Side-chain swaps in a nanobody against a bacterial tRNA methyltransferase

The target was a bacterial protein of the tRNA (uracil-5-)-methyltransferase family, possibly a single domain of it.

Target sequence: MSADDIRALGAFDKFLIDPPREGALAVSKALADIAQSGEGPLPRRIVYVSCNPSTLARDAGLLVHEAGYRLKGAGVVNMFPHTSHVESIALFERD

Starting nanobody, numbered sequentially along the chain: QVQLVESGGGLVQAGGSLRLSCAASGYTDSILVMGWFRQAPGKEREGVAAMLWYGDYELYADSVKGRFTISRDKGKNTVYLQMDSLKPEDTATYYCAAFVAVSSSRFDWQWGQGTQVTVSS

Predicted structure:
Amino acid sequence: MSADDIRALGAFDKFLIDPPREGALAVSKALADIAQSGEGPLPRRIVYVSCNPSTLARDAGLLVHEAGYRLKGAGVVNMFPHTSHVESIALFERD
Amino acid sequence: QVQLVESGGGLVQAGGSLRLSCAASGYTDSILVMGWFRQAPGKEREGVAAMLWYGDYELYADSVKGRFTISRDKGKNTVYLQMDSLKPEDTATYYCAAFVAVSSSRFDWQWGQGTQVTVSS
Repeated sequence: MSADDIRALGAFDKFLIDPPREGALAVSKALADIAQSGEGPLPRRIVYVSCNPSTLARDAGLLVHEAGYRLKGAGVVNMFPHTSHVESIALFERD
Repeated sequence: QVQLVESGGGLVQAGGSLRLSCAASGYTDSILVMGWFRQAPGKEREGVAAMLWYGDYELYADSVKGRFTISRDKGKNTVYLQMDSLKPEDTATYYCAAFVAVSSSRFDWQWGQGTQVTVSS
């Protein structure tokens, strides 16, 4: 998903990131590019669902430090405790 | 504080269907995920299905995929679990759960009281 694709979604309150194992680097960079250019609407809230803590931390860094979001909170969903599939959810917000 | 009230449980024959409902009230603005868990006697509580409240992300336990469908009506702050092709193994107490802010930086599950589903052969 490119910066132009994100701009085409328009202004909206919430945006879901549900990346593959490699994370959402392209989406996070696109959001940062839009924030730095000042030329498009950005979602006020991002919900990031991830099974990979390392990619979540990397993408969170971009969202917070380059796209102007605040990390409002995170938690572990842990619906299937007998498996290796542990999902985390993080909520990011900006003004 | 979120309050969760389940309904729709009951007795059904194998192969039958039930639809569970869970109405959320109170401070619902912090809900990120709504879901269903279940617990059979002598077993640990297990996740059944969950969905993002504001998106298209759904999770299902492998044992219910293709048979159960989670859905929502945001206007009523209600989540549903459509349970089709029920098996005796689906017999359990089903709990509605909401993944909500529990502090300034943490989210966790808050639970309803449960509704009984019994599937007879």

All structures and effects on binding described here were computed, with each mutant judged by its predicted interface, and none was measured.

The first mutant combined L52W in CDR2 with F107I in CDR3, and it ranked worse than the starting design. Binder Leu52 had rested against target Leu16 and Val49. Binder Phe107 had covered target Gly73, Ala74 and Leu91, while its main chain formed a hydrogen bond with that of Ala74. The mutant could not be placed reliably on the target, so its new contacts were unknown. The bulk of tryptophan or the altered shape at 107 could have been responsible.

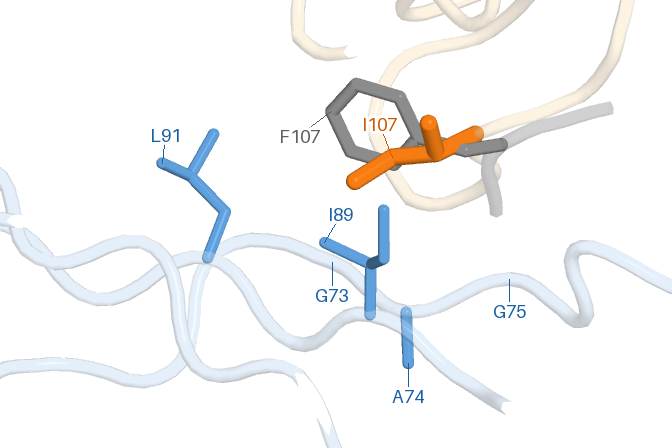
F107I beside target Gly73, Ala74, Ile89 and Leu91, with the old side chain in gray, the new one in orange and target residues in blue. Here and below, any dashes link polar atoms that lie close in one sampled model; some don't hold up in repeat predictions, and the text doesn't count them.

F99S with F107T also scored below the starting design. Binder Phe99 had lain across target Gly75, Val76, Val77 and Ile89, next to the patch covered by Phe107. No dependable complex emerged. Exchanging both CDR3 rings for small hydroxyl side chains probably left too little nonpolar surface to match this part of the target.

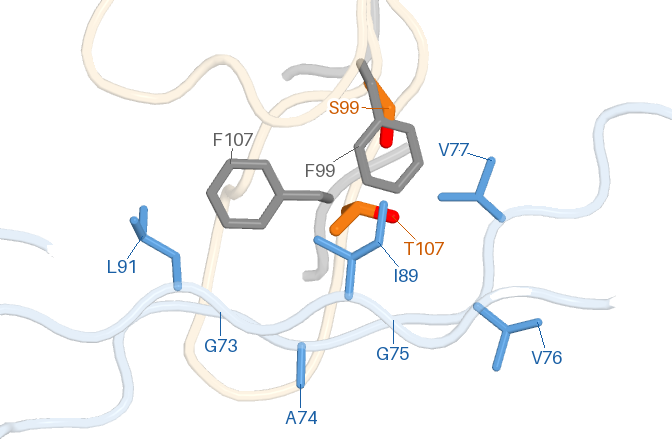
F107T and F99S with target Gly73 through Val77, Ile89 and Leu91.

The CDR2 pair A50W and Y54E was expected to hurt binding. Binder Ala50 had touched target Met79, and binder Tyr54 had leaned on target Lys14. Glutamate might in principle pair with that lysine, but the mutant's position was too uncertain to tell. Tryptophan may have crowded a space that suited a methyl group.

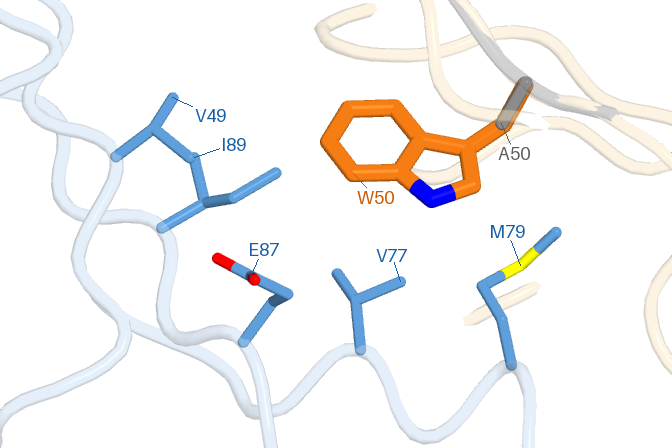
A50W among target Val49, Val77, Met79, Glu87 and Ile89.

A50P alone ranked worse than the starting design. The alanine's contact with target Met79 gave way to an unresolved binding mode. Proline lacks a backbone amide hydrogen and restricts the chain, so it may have distorted the start of CDR2. Together with the tryptophan mutant, this suggested that the site had little tolerance for added bulk or backbone strain.

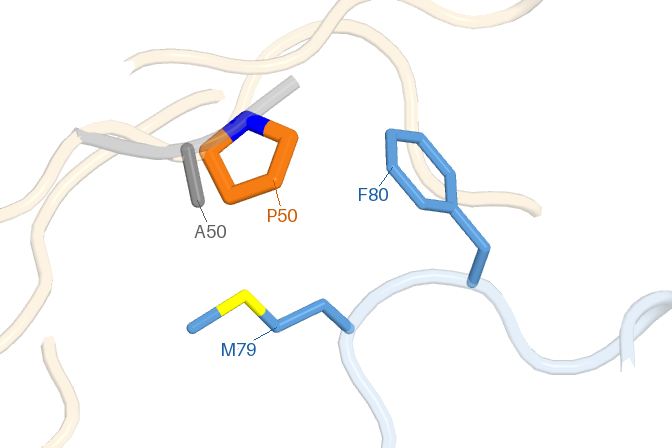
A50P near target Met79 and Phe80.

A101L, in CDR3, scored above the starting design and became the running best. Binder Ala101 had made no consistent contact, whereas leucine reached target Lys72. Although lysine ends in a charge, its stalk is hydrocarbon and can support a nonpolar neighbor. This added packing was the likely source of the predicted gain.

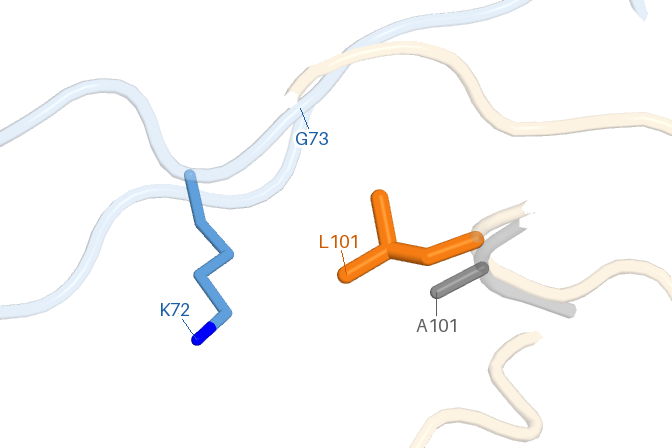
A101L next to target Lys72 and Gly73.

Adding Y54Q and S105Y gave a mutant that ranked level with the running best, and neither swap was kept. Binder Gln54 only grazed target Arg45, where tyrosine had lain against Lys14. In CDR3, Tyr105 kept the serine's main-chain bond to target Ala74 and added packing with Leu71 and Lys72. Elsewhere, hydrogen bonds from binder Glu44 to target His82 and from binder Tyr57 to target Glu87 disappeared. The gains and losses may have canceled.

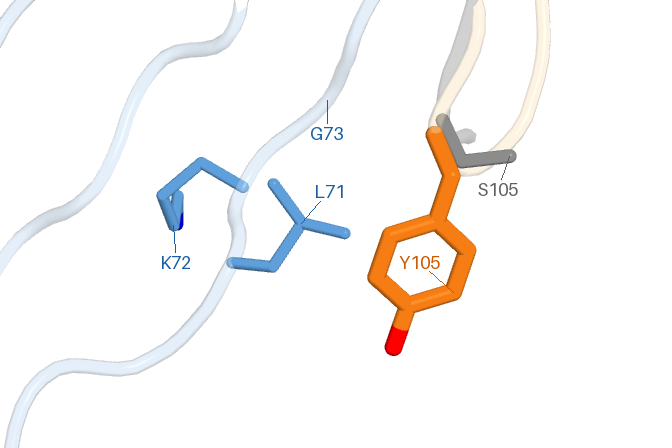
S105Y alongside target Leu71, Lys72 and Gly73.

S105P with F107Y scored below the running best. Both new residues preserved the main-chain bonds to target Ala74, and Tyr107 still covered Gly73 and Ala74. However, it lost the phenylalanine's contact with target Leu91, and binder Tyr57 no longer bonded to target Glu87. The added hydroxyl may have suited the nonpolar patch poorly, or proline may have strained the loop.

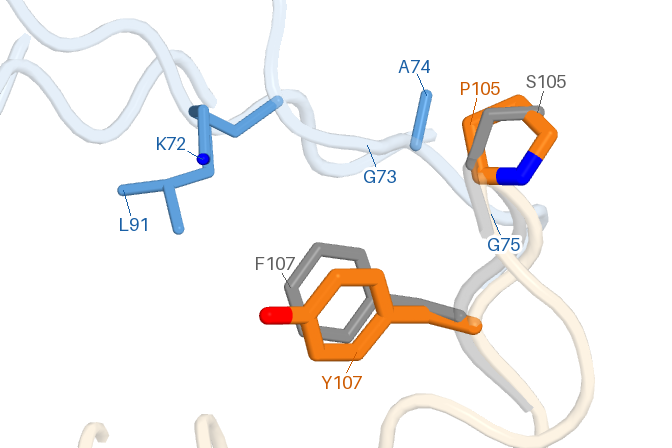
F107Y and S105P with target Lys72 through Gly75 and Leu91.

The mutant carrying Y57K and F99N ranked far worse than the running best. Binder Tyr57, in CDR2, had packed against target Asp18 and Val49 and bonded to Glu87, while Phe99 had covered Gly75 through Val77. Neither replacement could be located with confidence. Lysine was a chemically reasonable partner for the two acids, so the loss of the ring at 99 was the stronger suspect.

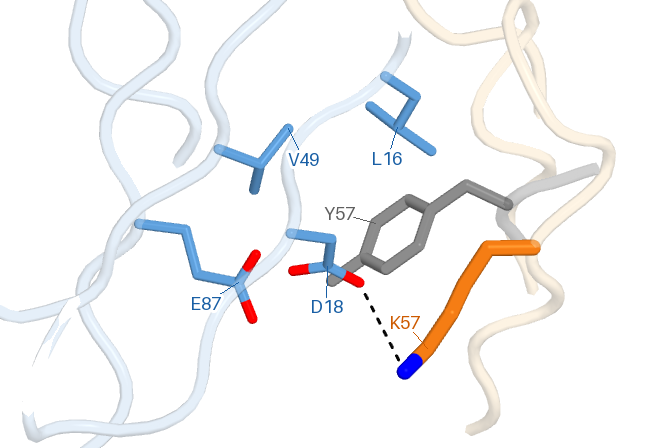
Y57K near target Leu16, Asp18, Val49 and Glu87.

F99H with S105V was expected to hurt binding severely, and it yielded no reliable arrangement of the two proteins. Histidine kept a ring at binder position 99, but a smaller and more polar one, probably a poor match for target Val76 and Val77. Valine's branching close to the backbone might also have disturbed the bond that binder Ser105 had made to target Ala74.

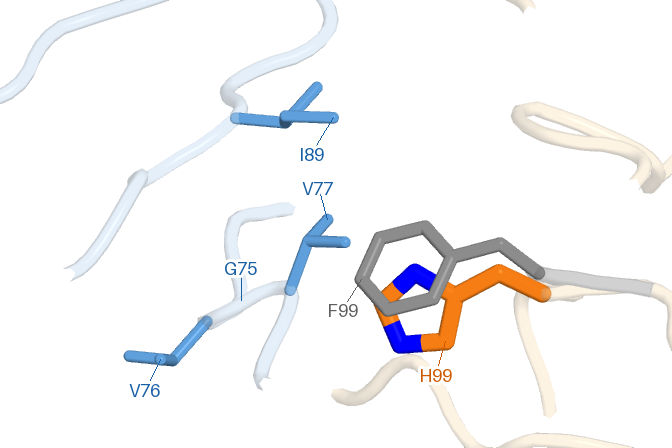
F99H against target Gly75, Val76, Val77 and Ile89.

On its own, F99Q scored far below the running best. The phenylalanine's packing on target Gly75, Val76 and Val77 was replaced by no trustworthy binding mode. This mutant isolated position 99 and showed that a change there could be enough to undo the predicted interface. A flexible polar amide presumably could not stand in for a flat hydrophobic ring.

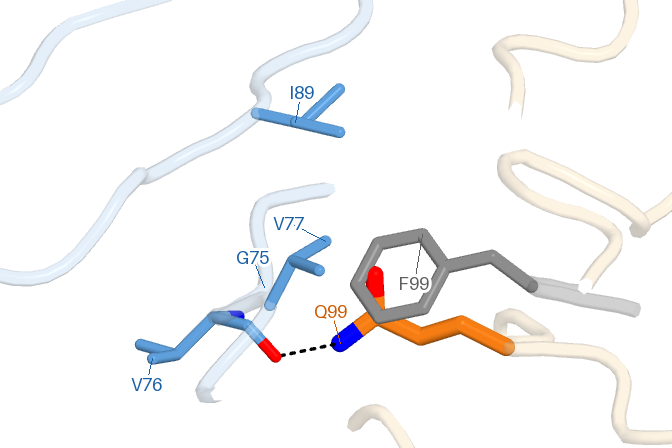
F99Q with target Gly75, Val76, Val77 and Ile89.

Y57D and F99P together ranked far worse than the running best, again without a credible complex. Binder Asp57 would have brought a negative charge toward target Asp18 and Glu87, where tyrosine had packed and hydrogen-bonded. Repulsion was plausible, but the loss of Phe99 could have explained the result without it.

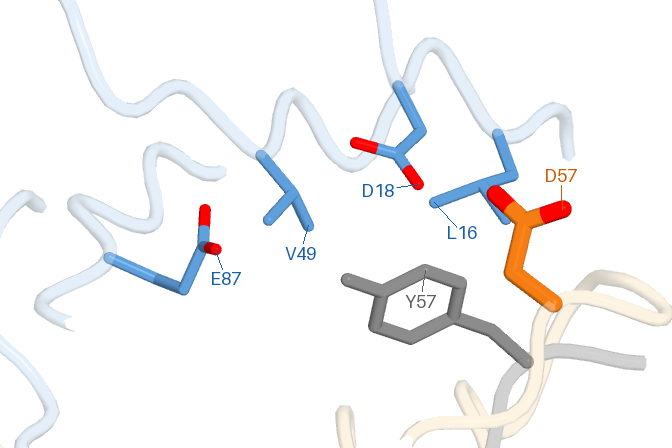
Y57D near target Leu16, Asp18, Val49 and Glu87.

L32Y in CDR1, paired with Y54R, was expected to hurt relative to the running best. Binder Leu32 had contacted target Val47 and Ile89, and tyrosine kept Val47 but traded Ile89 for Leu91. Binder Arg54 still lay against target Lys14, now placing two positive charges close together. In CDR3, Phe107 gained target Gly75 and Ile89 but lost its main-chain bond to Ala74, and Phe99 lost Val76. Both the repulsion and this rearrangement may have contributed.

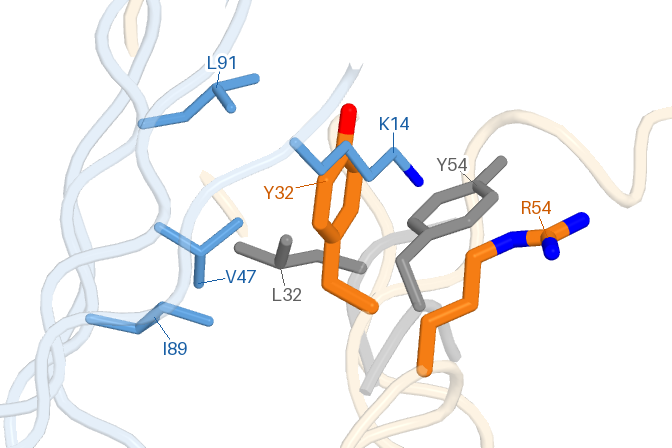
L32Y and Y54R with target Lys14, Val47, Ile89 and Leu91.

L101V with S104Y scored far below the running best. Binder Leu101 had rested on target Lys72, which binder Ser104 only brushed, and the mutant had no well-defined placement. Valine may have been too short to reach the lysine, or tyrosine too large for its place in CDR3. The paired result could not distinguish these explanations.

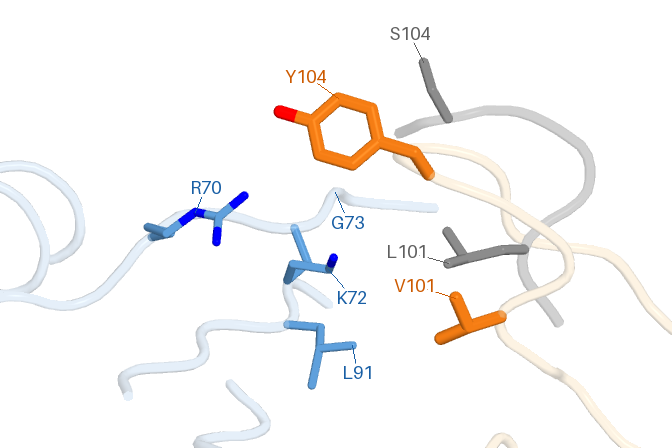
S104Y and L101V near target Arg70, Lys72, Gly73 and Leu91.

The single swap W109F ranked far worse than the running best and left the complex unresolved. Binder Trp109, in CDR3, had packed against target Val77 and Met79 and hydrogen-bonded to the backbone of Val77. Phenylalanine is also aromatic, but it is smaller and lacks the indole NH. The site probably depended on tryptophan's breadth, its hydrogen-bond donor, or both.

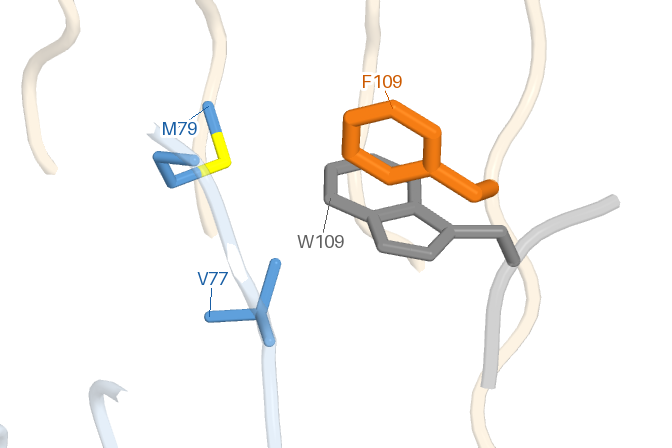
W109F beside target Val77 and Met79.

Y57R with S105G was expected to help, and both swaps entered the running best. Binder Arg57 formed salt bridges with target Asp18 and Glu87 in place of the tyrosine's packing and hydrogen bond. Gly105 retained the bond to target Ala74, which required no side chain. Binder Asp29 and Tyr54 gained hydrogen bonds to target Arg45, and Tyr54 also reached Leu16. Meanwhile, binder Leu52 lost target Leu16, and the bonds from binder Glu44 to target His82 and from binder Trp109 to target Val77 dropped out. Charge pairing was an attractive explanation, although the flexibility of glycine might also have mattered.

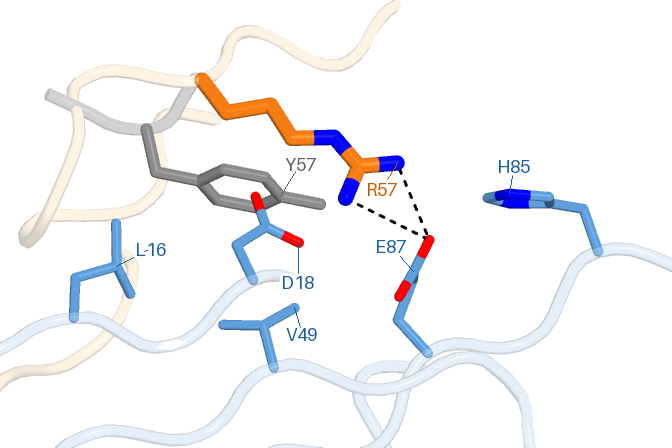
Y57R among target Leu16, Asp18, Val49, His85 and Glu87.

The CDR2 swaps Y54F and L59I scored about even with the running best and were set aside. Binder Phe54 kept target Lys14 and Val47 but gave up the tyrosine's contacts with Leu16 and Arg45, including the hydrogen bond. Ile59 touched target Phe80 just as leucine had. Binder Trp109 recovered its bond to target Val77, while binder Asp29 and Arg57 lost their links to target Arg45 and Glu87, respectively. The hydroxyl at 54 therefore seemed dispensable.

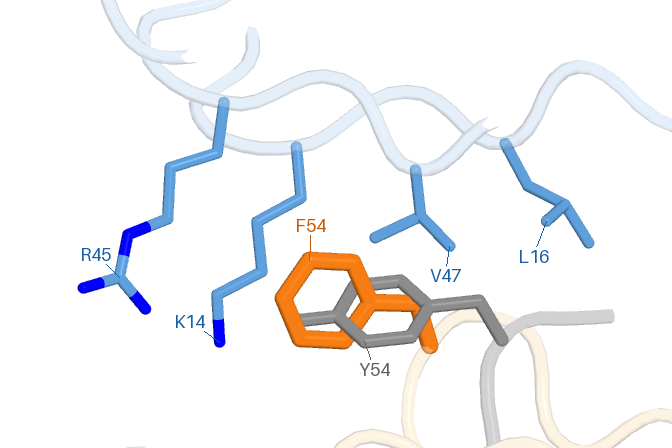
Y54F with target Lys14, Leu16, Arg45 and Val47.

G55K with L59G, also in CDR2, ranked far worse than the running best. Binder Gly55 had sat at the edge of target Leu16, and Leu59 had packed against target Phe80. No convincing complex was obtained. Glycine at 59 removed a hydrophobic side chain that isoleucine had preserved, while lysine at 55 may have crowded the target or hindered a turn in the loop.

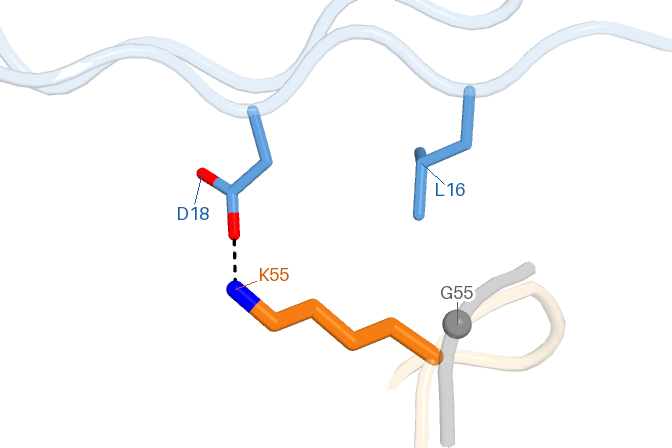
G55K near target Leu16 and Asp18.

V100A with F107L scored above the running best and replaced it. Neither valine nor alanine at binder position 100 contacted the target consistently. Leu107 kept the packing on target Gly73 and Ala74 and the main-chain bond to Ala74, but touched Ile89 instead of Leu91. Binder Phe99 also reached target Ile89, Leu59 reached Val86, and Gly105 added a main-chain bond to Lys72, although Arg57 lost its salt bridge to Glu87. The smaller side chains may have let CDR3 settle more snugly, but neither swap could be credited alone.

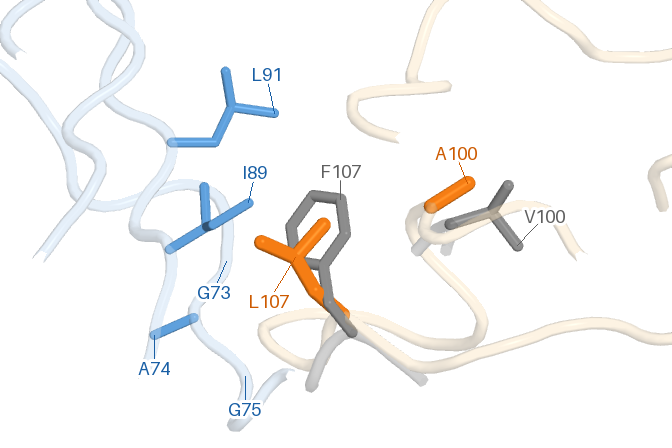
F107L and V100A with target Gly73, Ala74, Gly75, Ile89 and Leu91.

Y54L with E58T ranked about the same as the running best and was not carried forward. Binder Leu54 kept the tyrosine's packing on target Lys14, Leu16 and Val47 and added Phe15, but could not hydrogen-bond to Arg45. Binder position 58 had no lasting contact before or after. Binder Leu52 regained target Leu16 and Arg57 regained Glu87, while Leu59 lost Val86 and Leu101 lost Lys72. Position 54 apparently did not need an aromatic ring.

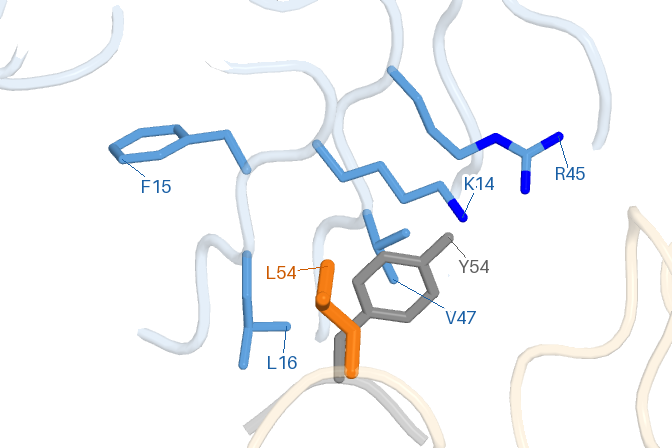
Y54L with target Lys14, Phe15, Leu16, Arg45 and Val47.

The best design overall carried Y57R, V100A, A101L, S105G and F107L. It ranked far better than the starting nanobody, and its interface was predicted with confidence.

Final sequence: QVQLVESGGGLVQAGGSLRLSCAASGYTDSILVMGWFRQAPGKEREGVAAMLWYGDRELYADSVKGRFTISRDKGKNTVYLQMDSLKPEDTATYYCAAFALVSSGRLDWQWGQGTQVTVSS

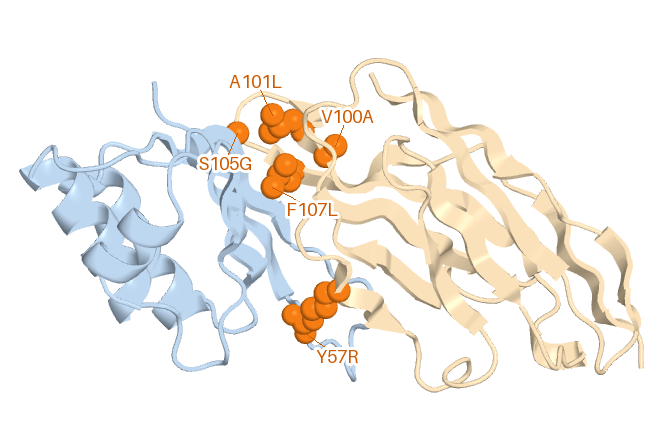
The whole final complex, with the target in pale blue, the binder in pale orange and side chains that differ from the start as orange spheres.

The predictions favored a binder whose CDR3 followed the target strand from Lys72 onward. Phenylalanine at binder position 99 covered target Gly75 through Val77 and Ile89, and tryptophan at 109 met Val77 and Met79. A single swap at either site was very costly. Binder positions 105 and 107 supplied main-chain hydrogen bonds, with glycine and leucine there in the best design, and leucine at 101 added packing against target Lys72.

Outside CDR3, the predictions favored arginine at binder position 57 facing target Asp18, alanine at 50 beside Met79, and a branched hydrophobic residue at 59 against Phe80. Binder Leu32, Phe37, Leu52 and Ala61 completed the nonpolar surface, and Asp29 paired with target Arg45. Position 54 accepted several uncharged side chains. The changes to avoid were polar replacements for Phe99, a smaller ring at 109 and proline at 50. On weaker evidence from paired swaps, the predictions also disfavored bulk at 50 or 52, loss of the side chain at 59, and like charges facing target Lys14 or Asp18.